A minibinder against D-lactate dehydratase from Agaricales

The starting design was a three-helix minibinder of 67 residues, modelled with its first helix lying along a largely hydrophobic face of an Agaricales D-lactate dehydratase. All structures and changes in binding described here were computed, and none was measured.

The target sequence: MPVVLFVDYPHTKLYAPLIDHKFQDKYDLLVVPGGAKGADTISKNANVQELVRQYYEKKLVGMICAGSLAAKTSGLPKQPLTSHPSVKKQLEKDFEYSEESVVISGNGNLVTSRGPGTAFPFALALVEILCGTKKRTEVQNPMVFPPGTPF

The starting binder: QEDPLIRATGDPSIRIIATVFASVLASIEDPKKRAEILAEQSRAFSSFFKDEEERREFIESILSFLS

A model of the two together, with the target as the first chain:
Amino acid sequence: MPVVLFVDYPHTKLYAPLIDHKFQDKYDLLVVPGGAKGADTISKNANVQELVRQYYEKKLVGMICAGSLAAKTSGLPKQPLTSHPSVKKQLEKDFEYSEESVVISGNGNLVTSRGPGTAFPFALALVEILCGTKKRTEVQNPMVFPPGTPF
Amino acid sequence: QEDPLIRATGDPSIRIIATVFASVLASIEDPKKRAEILAEQSRAFSSFFKDEEERREFIESILSFLS
């Protein structure tokens, strides 16, 4: 089942696929999840594509793993982007493909990351954008990360 | 009135982190594997929970929401 997730600061909500425009203005963040089957289905959904464009223009979009396919299918402009390596060939001609753990583009409105191993750097980048650097530091400092976590 | 993710964390920044991990777990179809990954990853911010019971409740809330 395709999953498109929204976070409303200060109210956090998770949604299965959104097919109704009346929810599009309630949230601060759209996260497009990965997964080979889910990401392909989600990125081809016209309502998801419209939400991606709206959040890219005015709010914040995060895409992780194969979820970055939605940047192409939504028609986002050429800019730096990363993804799971399995979808690199689908993206590298349309974007400035990067292998960094987290890539911030769209004048700060698009954040992409690579997979489960970069989930913490991805999440902390979103915290910094939405809540500020001081808050990111307060959250990150008490965390105990596995060795080699790519920040 | 309280969303389980909101109740478990209380902190808006932790809600963002929980949402990211839920989005990663949503791509994993095996419920046992979801639980294993979430239990491992939530240890990175175990200091935000009062005790292990609260962390366990947080894990169960995310897994229930995804099911």
């Amino acid at each position: 089942m395709p999953v498109v997730l929204f976070v409303d600061y200060p109210h956090t909500k998770l949604y299965a696929p959104l097919i109704d425009h009346k929810f599009q203005d309630k949230y601060d963040l759209l996260v497009v999840p990965g997964g080979a089957k889910g990401a392909d289905t989600i990125s081809k959904n016209a309502n998801v594509q419209e939400l991606v464009r709206q959040y890219y223009e005015k709010k914040l979009v995060g895409m992780i793993c194969a979820g970055s396919l939605a940047a192409k299918t939504s028609g986002l402009p050429k800019q730096p982007l990363t993804s799971h390596p399995s979808v690199k060939k689908q993206l590298e001609k349309d974007f400035e493909y990067s292998e960094e753990s987290v890539v911030i583009s769209g004048n700060g409105n698009l954040v992409t990351s690579r997979g489960p191993g970069t989930a913490f750097p991805f999440a902390l980048a979103l915290v910094e954008i939405l809540c500020g650097t001081k808050k990111r530091t307060e959250v990150q400092n008490p965390m105990v990360f596995p060795p080699g976590t790519p920040f | 009135q309280e969303d389980p993710l909101i109740r478990a964390t209380g902190d808006p920044s932790i809600r963002i982190i929980a949402t990211v991990f839920a989005s990663v777990l949503a791509s994993i179809e095996d419920p046992k594997k979801r639980a294993e990954i979430l239990a491992e990853q939530s240890r990175a911010f175990s200091s935000f929970f009062k005790d292990e019971e609260e962390r366990r409740e947080f894990i169960e809330s995310i897994l229930s929401f995804l099911s």

Helix 1 reached from the target's Y9 and T12, past V127 and A123, to G34. Helix 2 covered the target's F120 and the loop around P142, and helix 3 touched its L14. The binder's D11 formed a salt bridge with the target's K135. Each candidate was made from the best design so far, the parent, and compared with it.

Candidate 1 changed A to W at position 44, in helix 2. The alanine lay against the target's F120 and made a backbone hydrogen bond with its V144. The mutation was predicted to reduce affinity. No reliable pose emerged, perhaps because an indole could not fit where the backbones came so close.

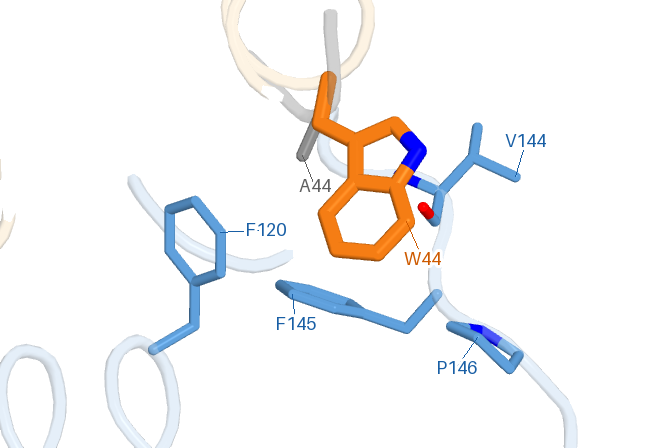
A to W at position 44 near the target's F120 and V144, with the old side chain gray, the new one orange and target residues blue. Dashes in these pictures mark polar contacts in a single prediction; a bond that most other predictions lack is treated as absent in the text.

Candidate 2 changed E to L at position 2 and S to Q at position 27. The glutamate had no steady target contact, while the serine, in helix 1, touched the target's G34. According to the prediction, this variant bound much as the parent did. L2 stayed uninvolved, and Q27 also reached the target's G35 and C65 as the pose shifted. The extra contacts brought no clear benefit, and neither mutation was kept.

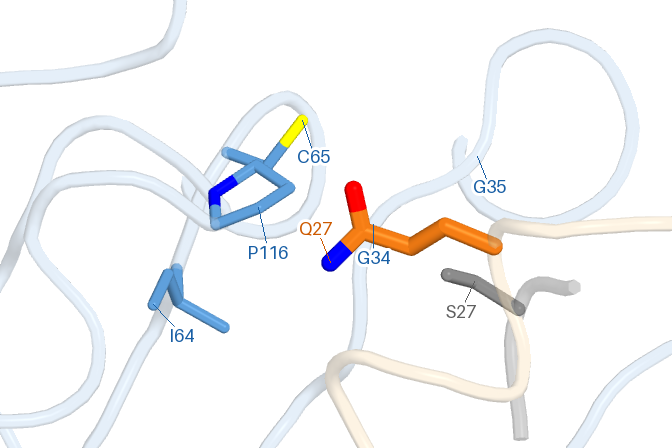
S to Q at position 27, beside the target's G34, G35 and C65.

Candidate 3 changed V to M at position 20, where helix 1 rested on the target's F122 and A123. The computed verdict was that binding worsened greatly. The binder could not be placed with confidence. Methionine is long and unbranched, and this patch may have needed a more compact shape.

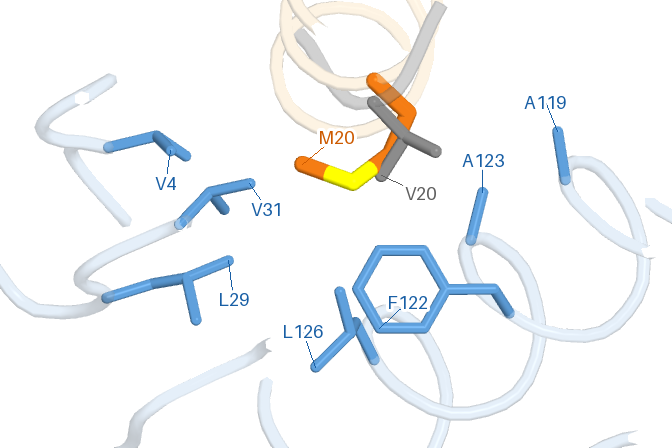
V to M at position 20, facing the target's F122 and A123.

Candidate 4 changed I to A at position 17, in helix 1. The isoleucine only grazed the target's A123, V127, V139 and M143. Our model estimated that the mutation diminished binding, and it gave no dependable pose. Light as those contacts were, a lone methyl group probably left a hydrophobic space underfilled.

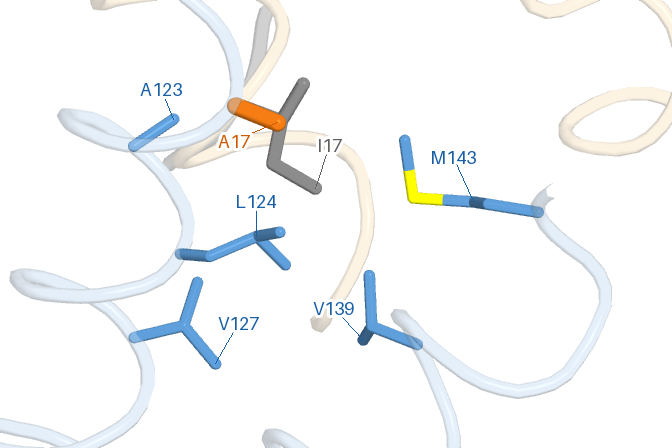
I to A at position 17, among the target's A123, V127, V139 and M143.

Candidate 5 changed I to V at position 6 and S to M at position 13. The isoleucine, in the opening loop, brushed the target's H11 and T12, and the serine sat against its V127 and K135. In the prediction, the variant performed far worse than the parent. Its placement was uncertain. Methionine may have crowded the start of helix 1, though neither mutation was tested alone.

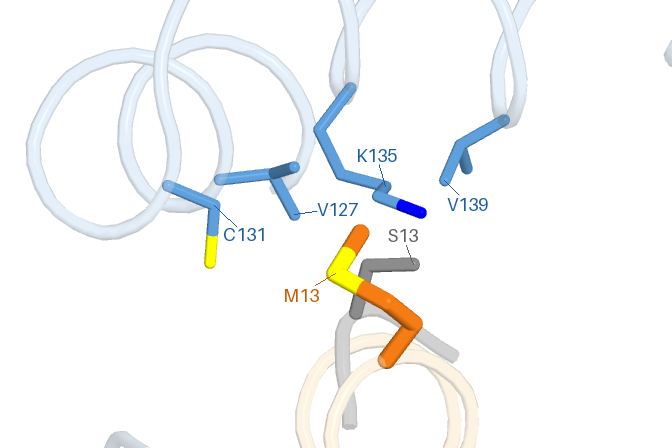
S to M at position 13, next to the target's V127 and K135.

Candidate 6 changed V to I at position 20 and S to Q at position 27, which touched the target's F122 and A123, and its G34, respectively. With both mutations, predicted binding came out stronger, and this became the parent. I20 kept the same partners, and Q27 added the target's P33. The pose shifted, moving the binder's I16 toward the target's V7 and Y9, and its I17 onto F120. Isoleucine plausibly filled more space while keeping valine's branching. Q27 had shown no benefit in candidate 2, which hinted at I20 without isolating it.

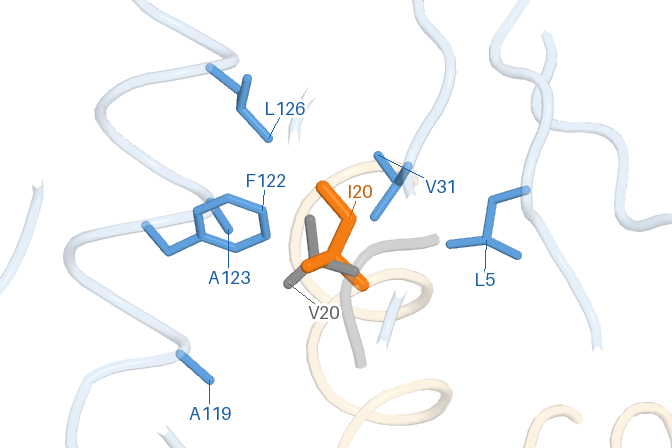
V to I at position 20, by the target's F122 and A123.

Candidate 7 changed V to E at position 24, in helix 1, where the valine contacted the target's I64 and P116. The mutation was predicted to enhance affinity and was carried forward. E24 retained both partners, added the target's A119 and hydrogen-bonded to the backbone of its G34. The likely advantage was that glutamate's methylenes preserved the packing while its carboxylate accepted a hydrogen bond, which valine's side chain cannot do.

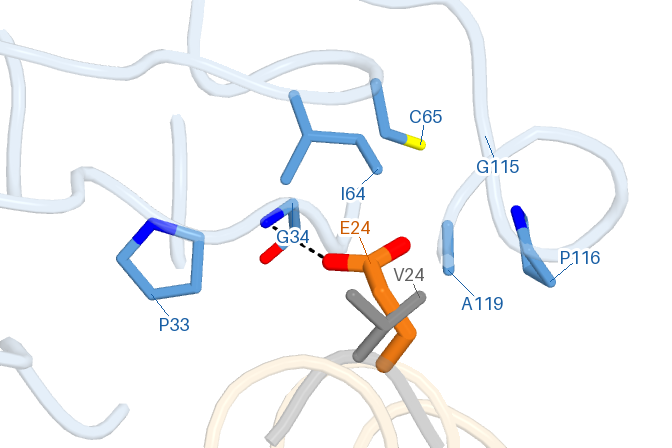
V to E at position 24, with the target's G34, I64, P116 and A119.

Candidate 8 changed S to D at position 46 and F to H at position 48, both in helix 2. The serine had no lasting target contact, and the phenylalanine lay against the target's P142 and M143. According to the prediction, the variant bound better, so both mutations entered the parent. D46 remained off the interface, while H48 touched the target's V139 and hydrogen-bonded to its backbone. The binder's A44 lost its bond to the target's V144 but met F145. A ring able to hydrogen-bond may have suited this edge, although a contribution from D46 could not be excluded.

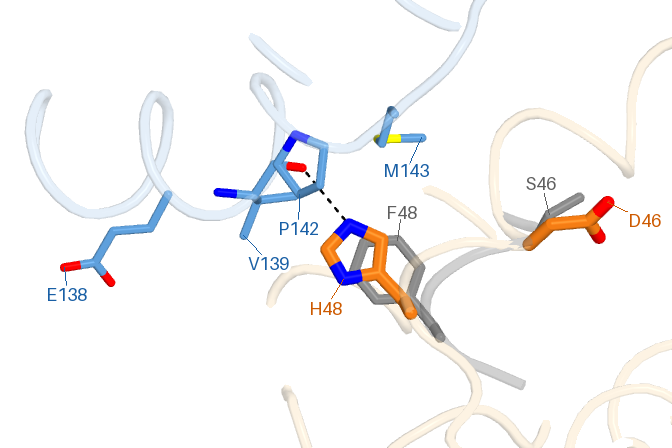
F to H at position 48 and S to D at position 46, with the target's V139, P142 and M143.

Candidate 9 changed F to A at position 65, where helix 3 leaned on the target's L14. The predicted verdict was that binding worsened. A65 made no steady contact with the target, presumably because it was too short to cover the leucine.

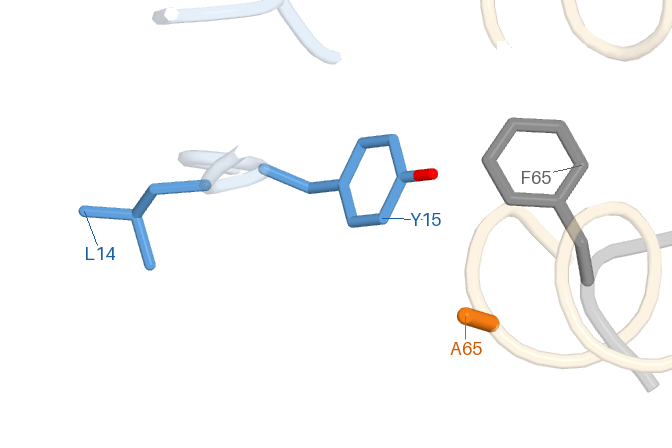
F to A at position 65, opposite the target's L14 and Y15.

Candidate 10 changed Q to F at position 41, in helix 2, which in this parent touched the target's P146. Our model estimated that the mutation sharply diminished binding. F41 met the target's F120 instead, while the binder's T19, E24 and A44 lost touch with the target's L14, A119 and F145, respectively. The ring may have gained its contact by unsettling the wider fit.

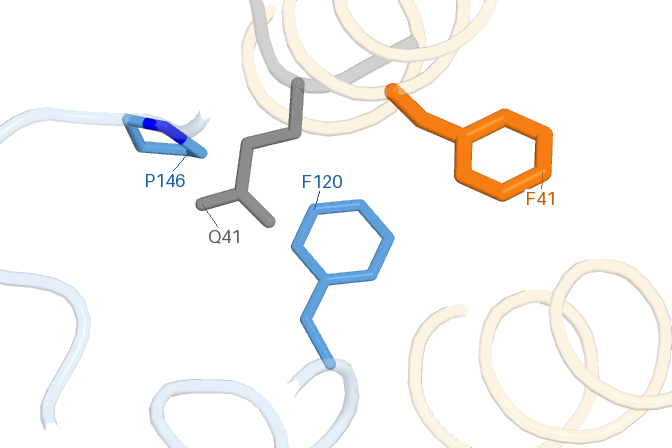
Q to F at position 41, near the target's F120 and P146.

Candidate 11 changed S to T at position 23, in helix 1. The serine made only glancing contact with the target's L5 and P33. Against the target, the modelled variant performed worse than the parent. T23 sat more firmly on P33, so the contacts did not explain the loss. Threonine's poorer fit to helical backbones was one possibility.

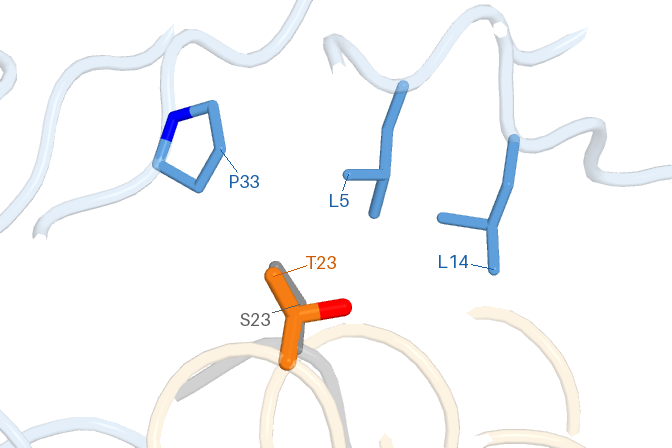
S to T at position 23, beside the target's L5 and P33.

Candidate 12 changed I to L at position 14 and I to V at position 17. The first touched the target's V139, and the second its F120, A123, L124 and V127. With these mutations, computed binding came out about equal, and the parent stayed. The binder's new L14 only skimmed V139, and V17 kept its partners except V127. Helix 3 also lost touch with the target's L14, while the A44 backbone bond returned. Valine apparently supplied enough of the bulk that alanine had lacked, though gains and losses may have cancelled.

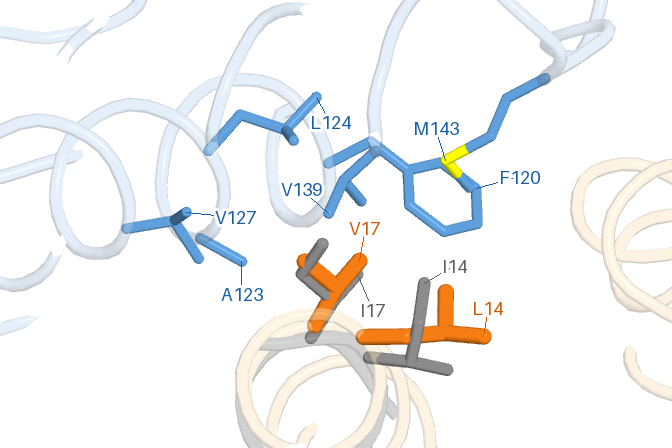
I to L at position 14 and I to V at position 17, with the target's F120, A123, V127 and V139.

Candidate 13 changed L to F at position 5 and H to R at position 48. The leucine brushed the target's K13 and L14, and the histidine held the hydrogen bond to its V139. The pair was predicted to reduce affinity greatly. F5 found no steady partner, and R48 merely grazed the target's E138, V139 and P142, forming no salt bridge. Losing the histidine's bond was a plausible cause, but F5 may have shared responsibility.

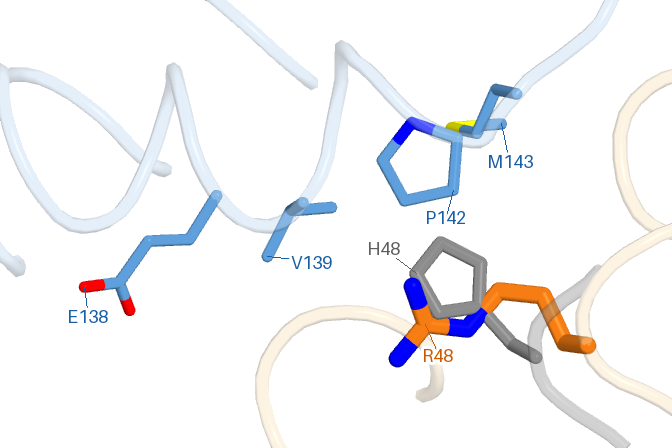
H to R at position 48, near the target's E138, V139 and P142.

Candidate 14 changed I to P at position 20 and F to W at position 65. These residues rested on the target's F122 and A123, and on its L14, respectively. According to the prediction, the variant bound far worse, and no trustworthy pose was found. Proline lacks the amide hydrogen a helix needs and probably distorted helix 1, leaving the tryptophan's own effect unknown.

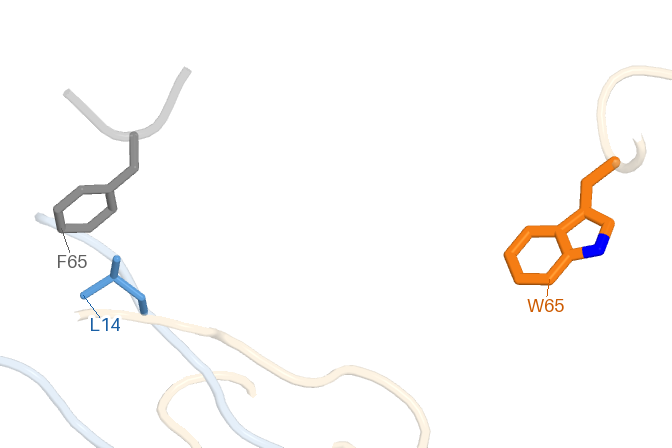
F to W at position 65 beside the target's L14, with the variant laid onto the parent's pose.

Candidate 15 changed S to P at position 47, in helix 2. The serine touched the target's P142 and hydrogen-bonded to its backbone. The computed verdict was that binding held steady, and the mutation was not kept. P47 lost the bond but still touched P142, as H48 now did too. That packing may have compensated, or the bond may have mattered little.

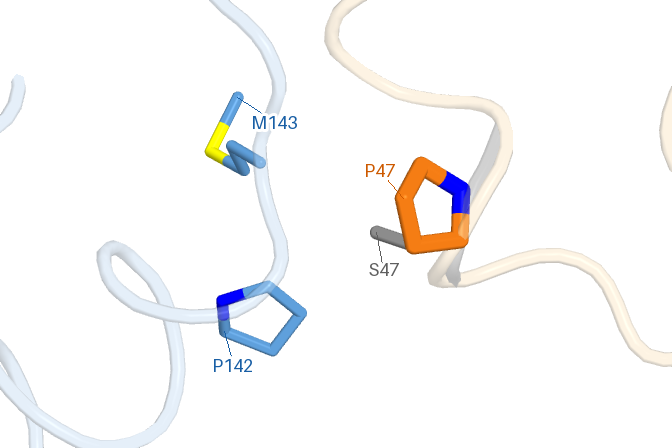
S to P at position 47, by the target's P142 and M143.

Candidate 16 changed T to Y at position 19 and F to G at position 65. The threonine, in helix 1, contacted the target's L5 and L14, and the phenylalanine shared that L14. Our model estimated that the pair severely diminished binding. Y19 only brushed the target's T12, and G65 had no steady contact. Both had lost their hold on L14, a likely cause, though their shares could not be separated.

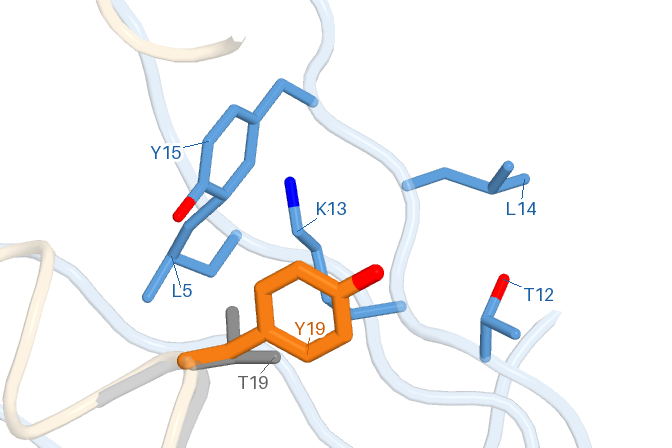
T to Y at position 19, near the target's L5, T12 and L14.

The best design overall was candidate 8, predicted to bind far better than the start. It carried I20, E24, Q27, D46 and H48.

Its sequence: QEDPLIRATGDPSIRIIATIFASELAQIEDPKKRAEILAEQSRAFDSHFKDEEERREFIESILSFLS

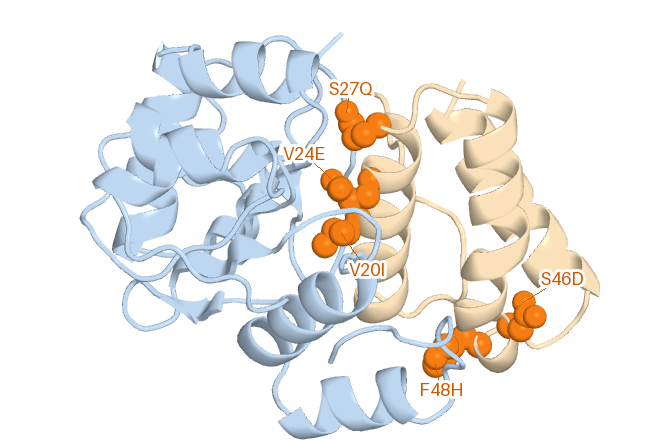
The final complex, with the target pale blue, the binder pale orange and the side chains that differ from the start as orange spheres.

For this target, the predictions favored a hydrophobic centre with polar groups at its edges. The centre called for branched aliphatic side chains at binder positions 17 and 20, against the target's F120, F122 and A123, with I16, F21 and F45 alongside. At the edges, glutamate at 24 and, less certainly, histidine at 48 were favored, each hydrogen-bonding to target backbone, and the D11 salt bridge persisted. The target's L14 was best covered by the binder's T19 and F65.

The predictions also favored keeping A44, S23 and probably S13 small. They argued against methionine or, most likely, proline at 20, alanine at 17 or 65, and phenylalanine at 41, even though that ring made a new contact.